The target is the carrier domain of enniatin synthetase from Fusarium oxysporum.

Target sequence: APRTEVEKMLCEEFAAGLGVPVGITDNFFDLGGHSLMATKLAVRIGRRLDTAITVKDIFDYPVLFQLAKKLESSH

Starting antibody Fv, with VH and VL each numbered sequentially: VH: QVQLVQSGAEVKKPGASVKVSCKAFGYTFILGEIHWVRQAPGQGLEWVGWIFPYNGVTRYAQKFQGRVTMTRDTSISTAYMELSRLRSDDTAVYYCARYEFTPEETEISWGQGTMVTVSS VL: DIQMTQSPSSVSASVGDRVTIACQASQYIDDYLNWYQQRPGKAPQLLIYAADSLQSGVPSRFSGSGSGTDFTLTINSLQPEDFATYYCQQLRSSRFTFGGGTKLEIK

This is the structural model for those sequences.
């Protein structure tokens, strides 16, 4: 279950983008993620957090709680 | 400008393997994927799979799972597709294509194609 | 995998005609759809991405529409160079399946 506001937001955005339920321990690639989807998610997440996030970030941290930790340390 | 140059035509016997290379020239692209698409004579396009050169992550079409392996060598900007246990219906032109997605646009660059003929 | 069904499989038309080609996905793909043109002996070329966005350098007589599962490619006022085979491709799932193609032939 999501434990922070960033984790909650990521689960919401990834679920919307991937079209399946998403938890904080899920891996973007295992759920069917790919670069076009990552590009669209990075834009939506960047707008929501008012910060720069890249496709590289998603690919480097494909497990959601790890991506959240990365974004929280930058935010 | 991205340019993709593929290895030359191959003639193989059933049961063999083939490895096709795709060398990229031009800009180094962090967010691109290399896709492999084949087309049997007189037939439509068939997606085989992709590899993301940055981290080596791959995805294959279900019908090729277990027979195809996609790799890359980033030091020479080259992607590879290896198809094993060849059969006559694998005869096709095999294209590599670089798919590049940005928030503003999509760009796709195609290799020239590699004819693979599988015959006894 | 998501199945992409194109119709018709072929169409005969004259220069100046308007042609519409359909593509249907077996499940919801939003606007994750590309259209390609392939001339004989050549690699495919991207015409339209994101269902309705015209690729740079593609003539404005080409247009795309649709979202969800039903998509169309329209060519207004056909030119001689437009006689080719057209493919759709979904990019929603990580397995980027193509439609079966539509061959546009001169009448």
């Amino acid at each position: 279950a999501p434990r922070t506001e960033v984790e909650k937001m990521l689960c919401e955005e990834f679920a919307a983008g991937l079209g399946v339920p998403v938890g904080i321990t899920d891996n973007f690639f295992d759920l069917g993620g790919h670069s076009l989807m990552a590009t669209k998610l990075a834009v939506r997440i960047g707008r929501r957090l008012d910060t720069a996030i890249t496709v590289k970030d998603i690919f480097d941290y494909p497990v959601l709680f790890q991506l959240a930790k990365k974004l929280e340390s930058s935010h | 400008q991205v340019q993709l140059v593929q290895s030359g035509a191959e003639v193989k016997k059933p049961g063999a393997s083939v490895k096709v290379s795709c060398k990229a020239f031009g800009y180094t692209f962090i967010l691109g994927e290399i896709h492999w698409v084949r087309q049997a004579p007189g037939q439509g396009l068939e997606w085989v799979g992709w590899i993301f050169p940055y981290n080596g992550v791959t995805r294959y079409a279900q019908k090729f799972q277990g027979r195809v392996t996609m790799t890359r060598d980033t030091s020479i900007s080259t992607a590879y597709m290896e198809l094993s246990r060849l059969r006559s219906d694998d005869t096709a032109v095999y294209y590599c294509a670089r798919y590049e997605f940005t928030p503003e646009e999509t760009e796709i660059s195609w290799g020239q194609g590699t004819m693979v003929t599988v015959s006894s | 995998d998501i199945q992409m069904t194109q119709s018709p499989s072929s169409v005969s038309a004259s220069v100046g005609d308007r042609v519409t080609i359909a593509c249907q996905a077996s499940q919801y793909i939003d606007d994750y759809l590309n259209w390609y043109q392939q001339r004989p002996g050549k690699a495919p070329q991207l015409l339209i991405y994101a269902a309705d966005s015209l690729q740079s350098g593609v003539p404005s007589r080409f247009s795309g529409s649709g979202s969800g599962t039903d998509f169309t490619l329209t060519i207004n006022s056909l030119q001689p160079e437009d006689f080719a085979t057209y493919y759709c491709q979904q990019l929603r799932s990580s397995r980027f399946t193509f439609g079966g193609g539509t061959k546009l032939e001169i009448k």

All structures and outcomes described here are computed predictions, not measurements.

## Variant 1: VL p.Phe96Thr

With VL p.Phe96Thr, recognition of the target is predicted to continue essentially unaltered. The CDR-L3 phenylalanine rests against target His34, whereas threonine finds no lasting partner. Elsewhere, VH Leu31 and Phe52 gain packing while VH Arg59 and Pro103 lose their contacts, changes that may offset one another. The starting design remains the running best.

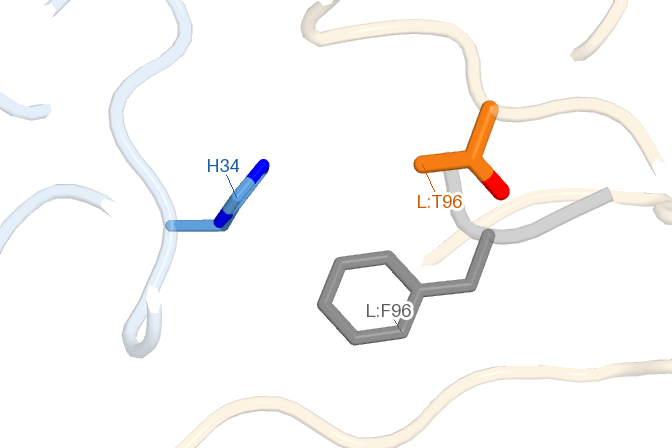
VL p.Phe96Thr beside target His34, with the old side chain gray, the new one orange and the target blue. Throughout, dashed lines are the polar contacts of just the one model drawn; the text goes by what most predictions agree on, which may be fewer bonds.

## Variant 2: VL p.Ser94Thr

Predicted affinity goes down with VL p.Ser94Thr. Serine in CDR-L3 only grazes target Gly32 and His34, while threonine, larger by a methyl group, settles against Gly32. That closer contact does not explain the loss. Serine stays.

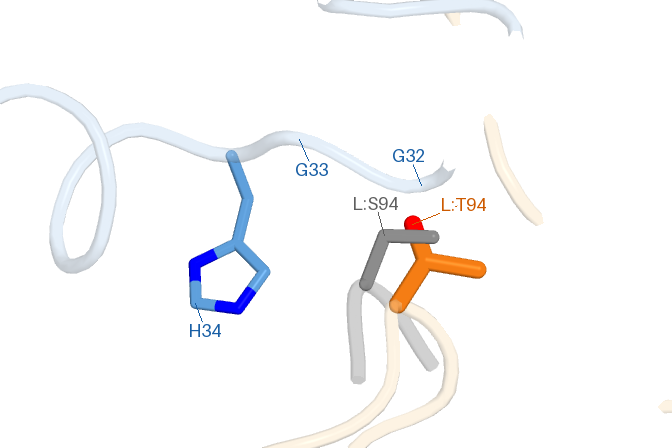
VL p.Ser94Thr near target Gly32, Gly33 and His34.

## Variant 3: VH p.Leu31Phe

Under VH p.Leu31Phe, modelled binding is preserved. Neither side chain holds a stable contact with the target from this CDR-H1 position, so the ring appears to add nothing, and leucine is kept.

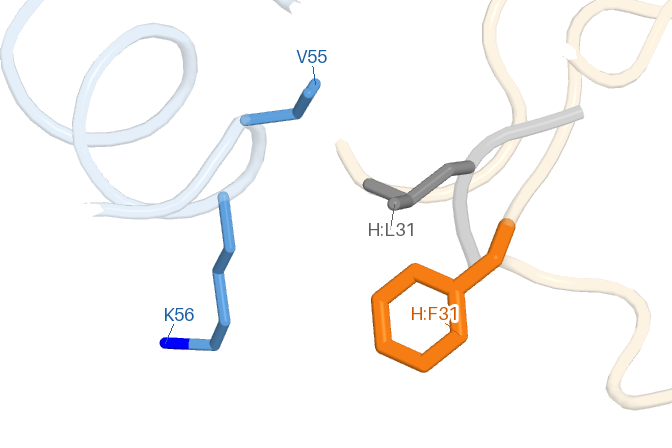
VH p.Leu31Phe with target Val55 and Lys56.

## Variant 4: VL p.Phe96His

Swapping in VL p.Phe96His is expected to leave a weaker binder. Phenylalanine lies against target His34, but the variant with the more polar ring cannot be placed reliably, leaving the cause uncertain. The swap is dropped.

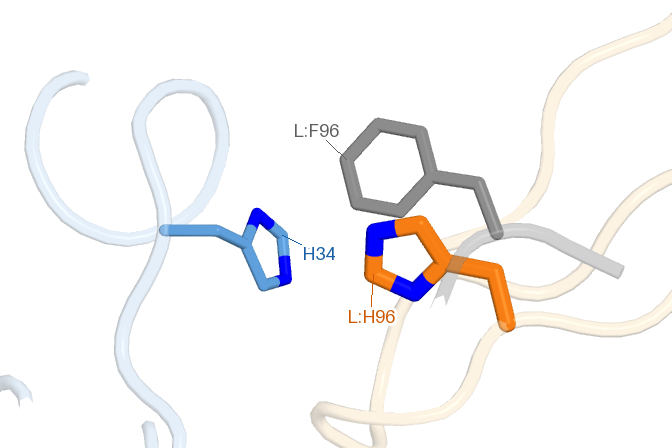
VL p.Phe96His next to target His34.

## Variant 5: VH p.Phe101Lys

After VH p.Phe101Lys, computed binding deteriorates sharply. The CDR-H3 phenylalanine covers target Ser35 and Leu36, and the lysine variant has no dependable structure. Putting a charge where a ring meets leucine plausibly costs both packing and hydration. Phenylalanine stays.

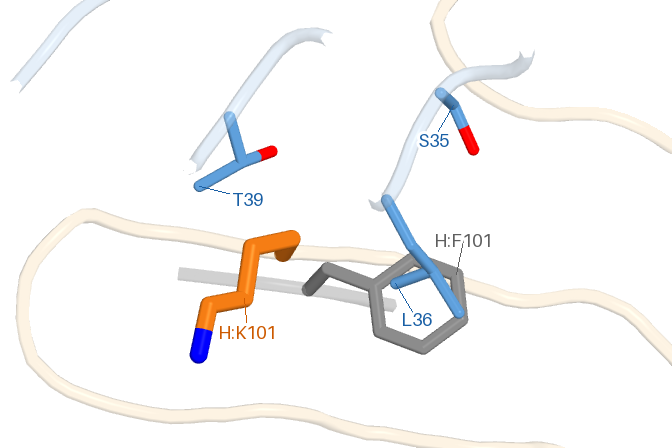
VH p.Phe101Lys with target Ser35, Leu36 and Thr39.

## Variant 6: VH p.Arg59Asp

VH p.Arg59Asp is a predicted regression from the running best. Arginine in CDR-H2 hydrogen-bonds to the backbone of target Phe29, while aspartate makes no persistent contact, probably because it is shorter and cannot donate to a carbonyl. Arginine is retained.

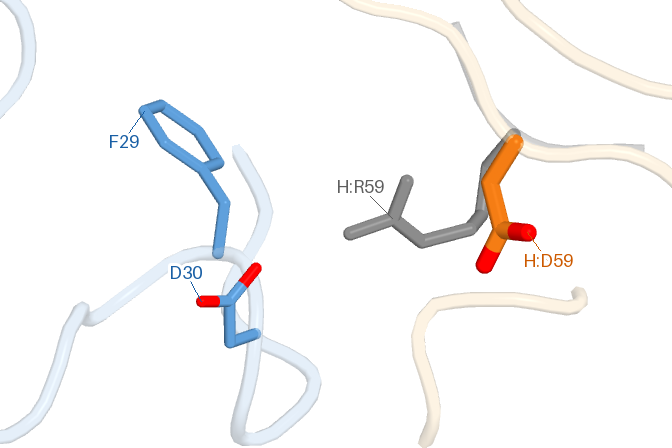
VH p.Arg59Asp near target Phe29 and Asp30.

## Variant 7: VL p.Arg92Asp

Should VL p.Arg92Asp be made, recognition is predicted to deteriorate greatly. This CDR-L3 arginine hydrogen-bonds to the backbone of target Gly17 and, through its own backbone, to target His34. The variant's placement is uncertain, but losing a long, positive hydrogen-bond donor is a plausible cause. The running best stands.

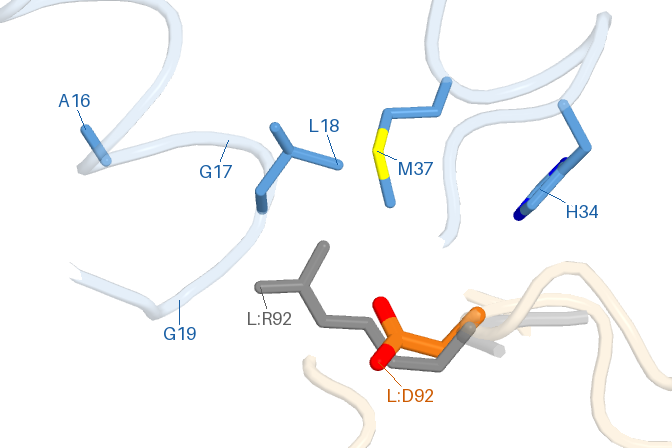
VL p.Arg92Asp laid onto the earlier design's pose, with target Gly17, His34 and Met37 among the residues drawn.

## Variant 8: VL p.Phe96Gln

Predicted affinity stays about level with VL p.Phe96Gln. Glutamine merely brushes target His34, where phenylalanine packs against it. VH Arg59 and Tyr99 gain hydrogen bonds and VH Phe52 reaches target Phe29, but VH Glu33, Trp50 and Pro103 lose packing. The trade seems even, and the swap is not adopted.

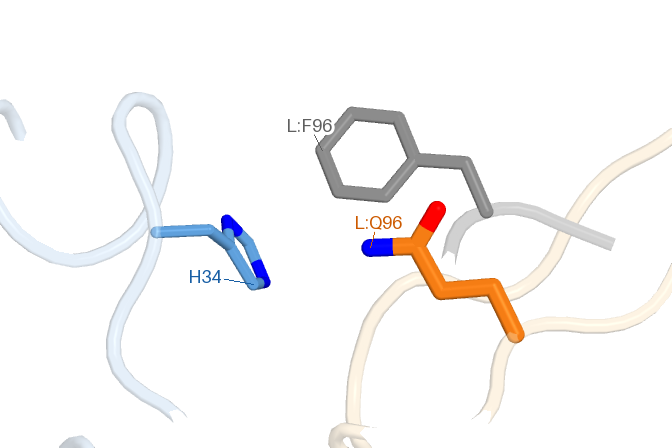
VL p.Phe96Gln beside target His34.

## Variant 9: VL p.Ser94Arg

Modelled binding under VL p.Ser94Arg is impaired. Serine sits lightly by target Gly32 and His34. The long, charged arginine yields no trustworthy pose, so contacts cannot show why it fares worse. Serine remains.

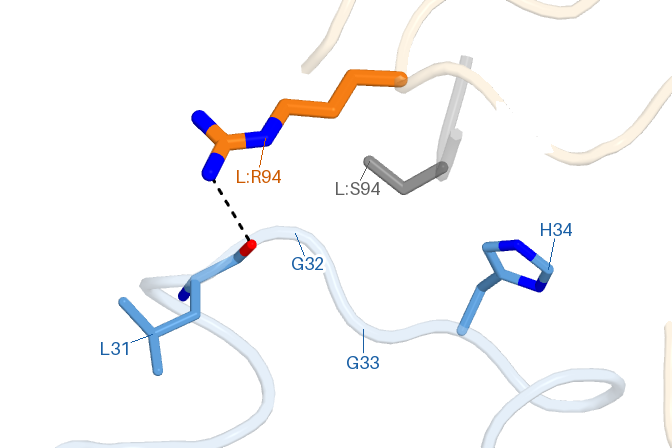
VL p.Ser94Arg with the target loop from Leu31 to His34.

## Variant 10: VL p.Tyr32Glu

Swapping in VL p.Tyr32Glu is expected to give an about equally good binder. The CDR-L1 tyrosine leans on target Leu36 and Lys40. Glutamate instead forms a salt bridge with that lysine, and VL Arg92 loses its bond to target Gly17. The charge pair seems only to repay what is lost, so the running best is unchanged.

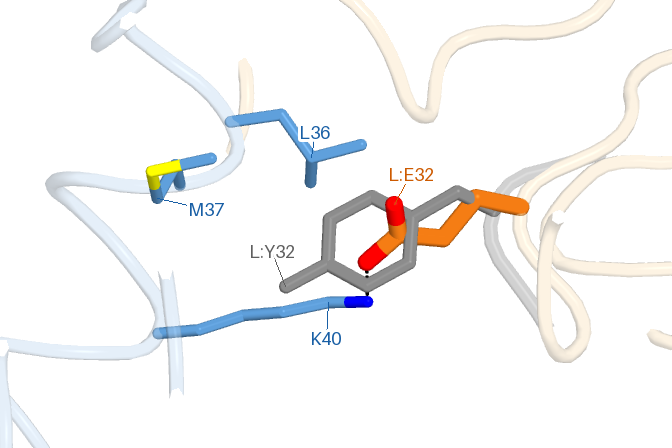
VL p.Tyr32Glu near target Leu36, Met37 and Lys40.

## Variant 11: VH p.Asn55Ile

After VH p.Asn55Ile, computed binding improves. Asparagine in CDR-H2 only skims target Phe29 and Phe59, whereas isoleucine packs against Phe29. A branched hydrocarbon probably suits this aromatic surface better than an amide, which favors water. This variant becomes the running best.

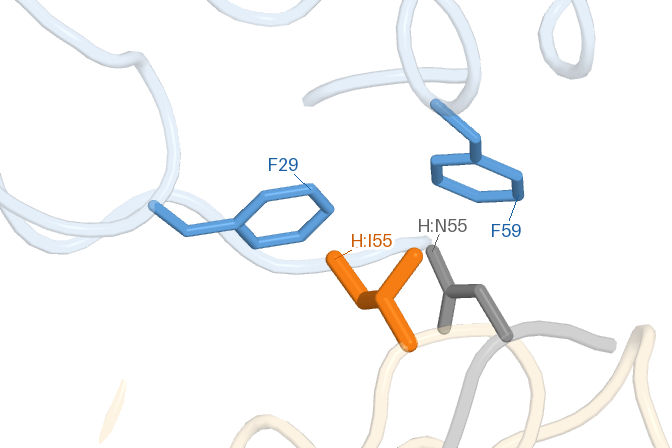
VH p.Asn55Ile with target Phe29 and Phe59.

## Variant 12: VH p.Glu33Ala

VH p.Glu33Ala marks a predicted step back from the running best. The CDR-H1 glutamate lies against target Ser35 and hydrogen-bonds to both its backbone and its side chain. Alanine scarcely reaches that serine, and the missing bonds likely account for the decline. Glutamate is kept.

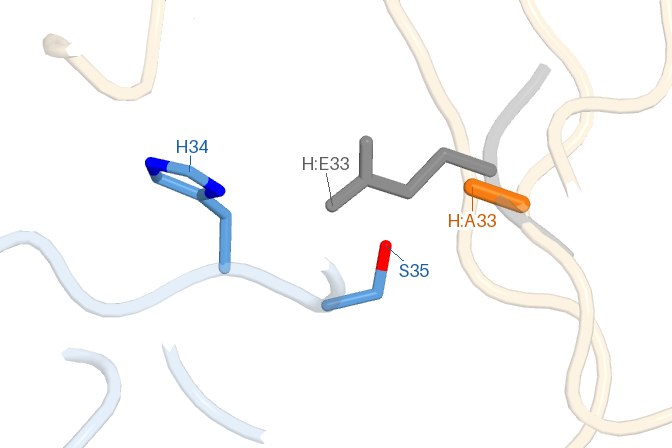
VH p.Glu33Ala beside target His34 and Ser35.

## Variant 13: VL p.Tyr32Trp

With VL p.Tyr32Trp, recognition is predicted to improve. Tryptophan keeps tyrosine's contacts with target Leu36 and Lys40 and extends to His34 and Met37. The broader ring apparently outweighs the loss of the salt bridge between VL Asp31 and target Lys40. The swap joins VH p.Asn55Ile in the running best.

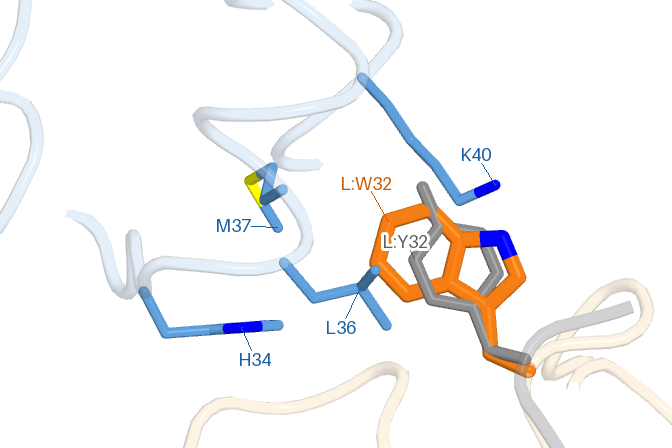
VL p.Tyr32Trp with target His34, Leu36, Met37 and Lys40.

## Variant 14: VL p.Ser94Tyr

Predicted affinity is roughly flat for VL p.Ser94Tyr. Serine's faint contacts with target Gly32, Gly33 and His34 give way to tyrosine resting on Gly32. A large side chain can evidently fit here, but it brings no clear benefit and is not carried forward.

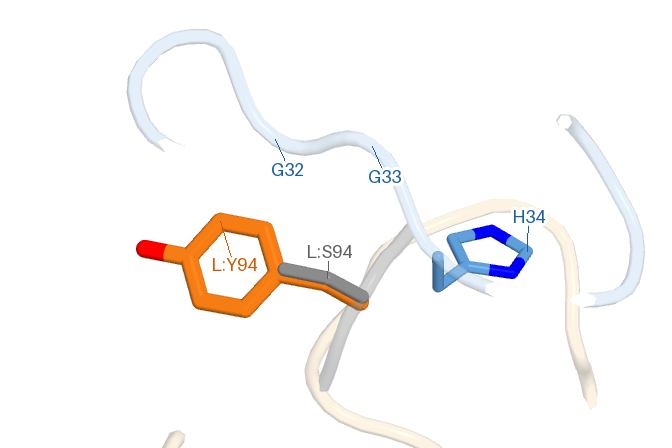
VL p.Ser94Tyr near target Gly32, Gly33 and His34.

## Variant 15: VL p.Ser94Leu

Under VL p.Ser94Leu, modelled binding is severely impaired. Serine skirts target Gly32, Gly33 and His34, while the leucine variant has no reliable placement. Bulk alone cannot be the reason, since tyrosine is tolerated, though shape may matter. Serine stays.

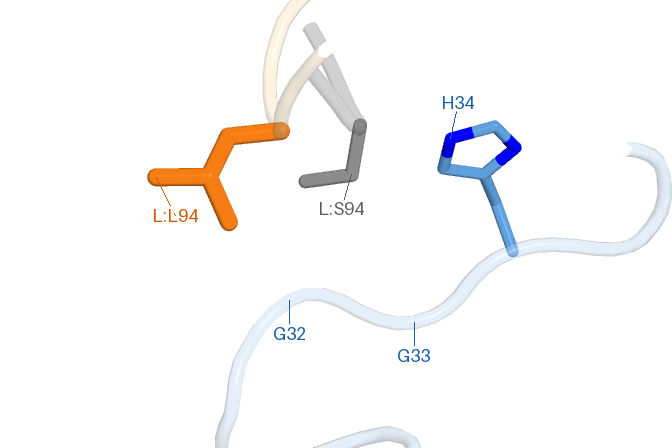
VL p.Ser94Leu laid onto the earlier design's pose, with target Gly32, Gly33 and His34.

## Variant 16: VL p.Leu91His

Swapping in VL p.Leu91His is expected to leave a much weaker binder. The CDR-L3 leucine meets target Leu36, and its backbone hydrogen-bonds to target His34. Histidine's arrangement is unresolved, but a polar ring may be a poor substitute in a leucine-to-leucine contact. Leucine is retained.

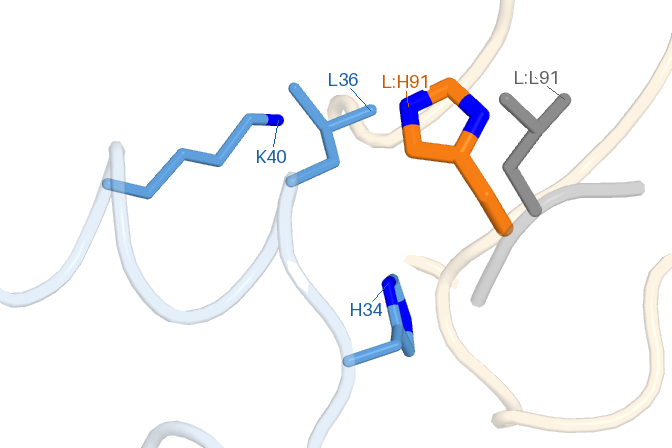
VL p.Leu91His with target His34, Leu36 and Lys40.

## Variant 17: VL p.Phe96Ser

After VL p.Phe96Ser, computed binding falls steeply. Serine gives up phenylalanine's contact with target His34, although VL Asp31 regains its salt bridge to target Lys40. Losing the ring is not a sufficient explanation, because threonine and glutamine are tolerated in the starting design. Serine's smaller size or the intervening swaps may contribute. Phenylalanine stays.

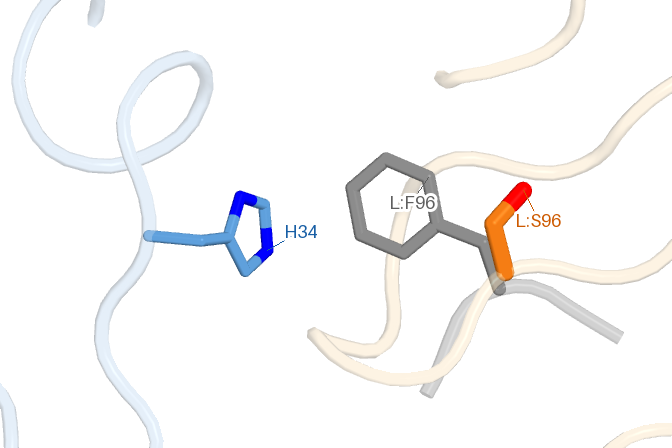
VL p.Phe96Ser next to target His34.

## Variant 18: VH p.Phe52Ile

VH p.Phe52Ile is a large predicted improvement on the running best. Phenylalanine in CDR-H2 engages only target Phe59, whereas isoleucine engages both Phe29 and Phe59. VH Leu31 and Ile55 also come to rest on target Phe59, suggesting that the compact side chain lets its neighbors close in. The swap is kept.

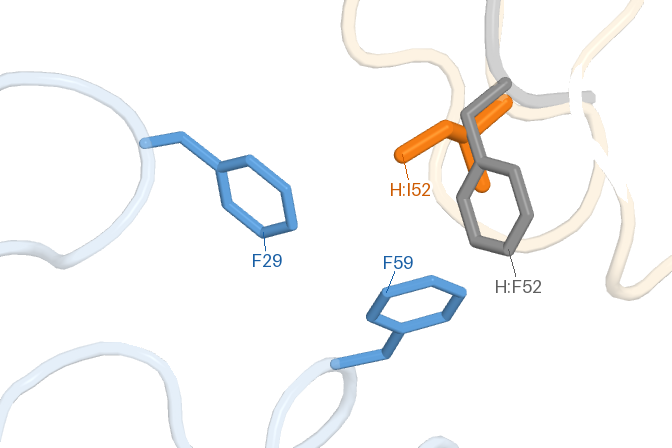
VH p.Phe52Ile with target Phe29 and Phe59.

## What the target favors

The best design overall combines VH p.Asn55Ile, VL p.Tyr32Trp and VH p.Phe52Ile. Its interface is modelled with confidence, and it is predicted to bind far better than the starting design.

Final sequence: VH: QVQLVQSGAEVKKPGASVKVSCKAFGYTFILGEIHWVRQAPGQGLEWVGWIIPYIGVTRYAQKFQGRVTMTRDTSISTAYMELSRLRSDDTAVYYCARYEFTPEETEISWGQGTMVTVSS VL: DIQMTQSPSSVSASVGDRVTIACQASQYIDDWLNWYQQRPGKAPQLLIYAADSLQSGVPSRFSGSGSGTDFTLTINSLQPEDFATYYCQQLRSSRFTFGGGTKLEIK

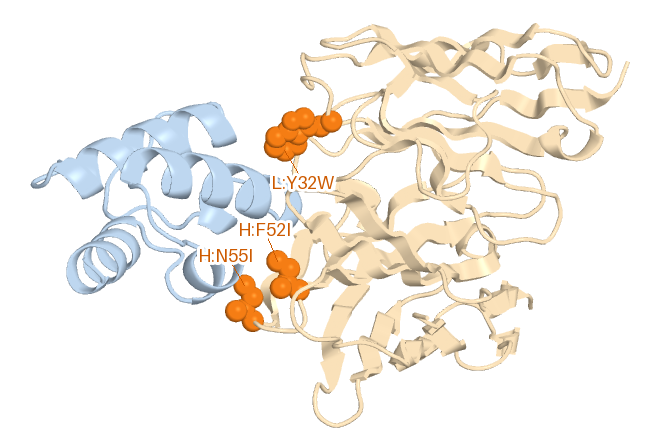
The whole final complex, with the target pale blue, the binder pale orange and the side chains that differ from the start as orange spheres.

The predictions favor well-fitted nonpolar packing on two target surfaces. The aromatic pair Phe29 and Phe59 is best served by branched aliphatic side chains, VH Ile52 and Ile55, supported by VH Leu31 and Val57. The helical surface around target Leu36 favors a broad ring at VL 32, together with hydrophobic VL Leu91 and VH Phe101.

The favored polar anchors are VH Glu33, accepting hydrogen bonds from target Ser35, and the arginines at VH 59 and VL 92, reaching the target backbone at Phe29 and Gly17. VH Tyr54 bonds to target Lys56 and Asp60, and VH Trp50 and Pro103 add packing, though no variant tests these three.

The predictions argue against shortening the anchors or reversing their charge, and against lysine at VH 101 or histidine at VL 91. Near target His34, VL Ser94 and Phe96 are the safest choices, since their replacements are neutral at best and follow no simple size rule. Added bulk or a new salt bridge is not enough by itself: the predicted gains come where a side chain extends packing across the target's hydrophobic surfaces.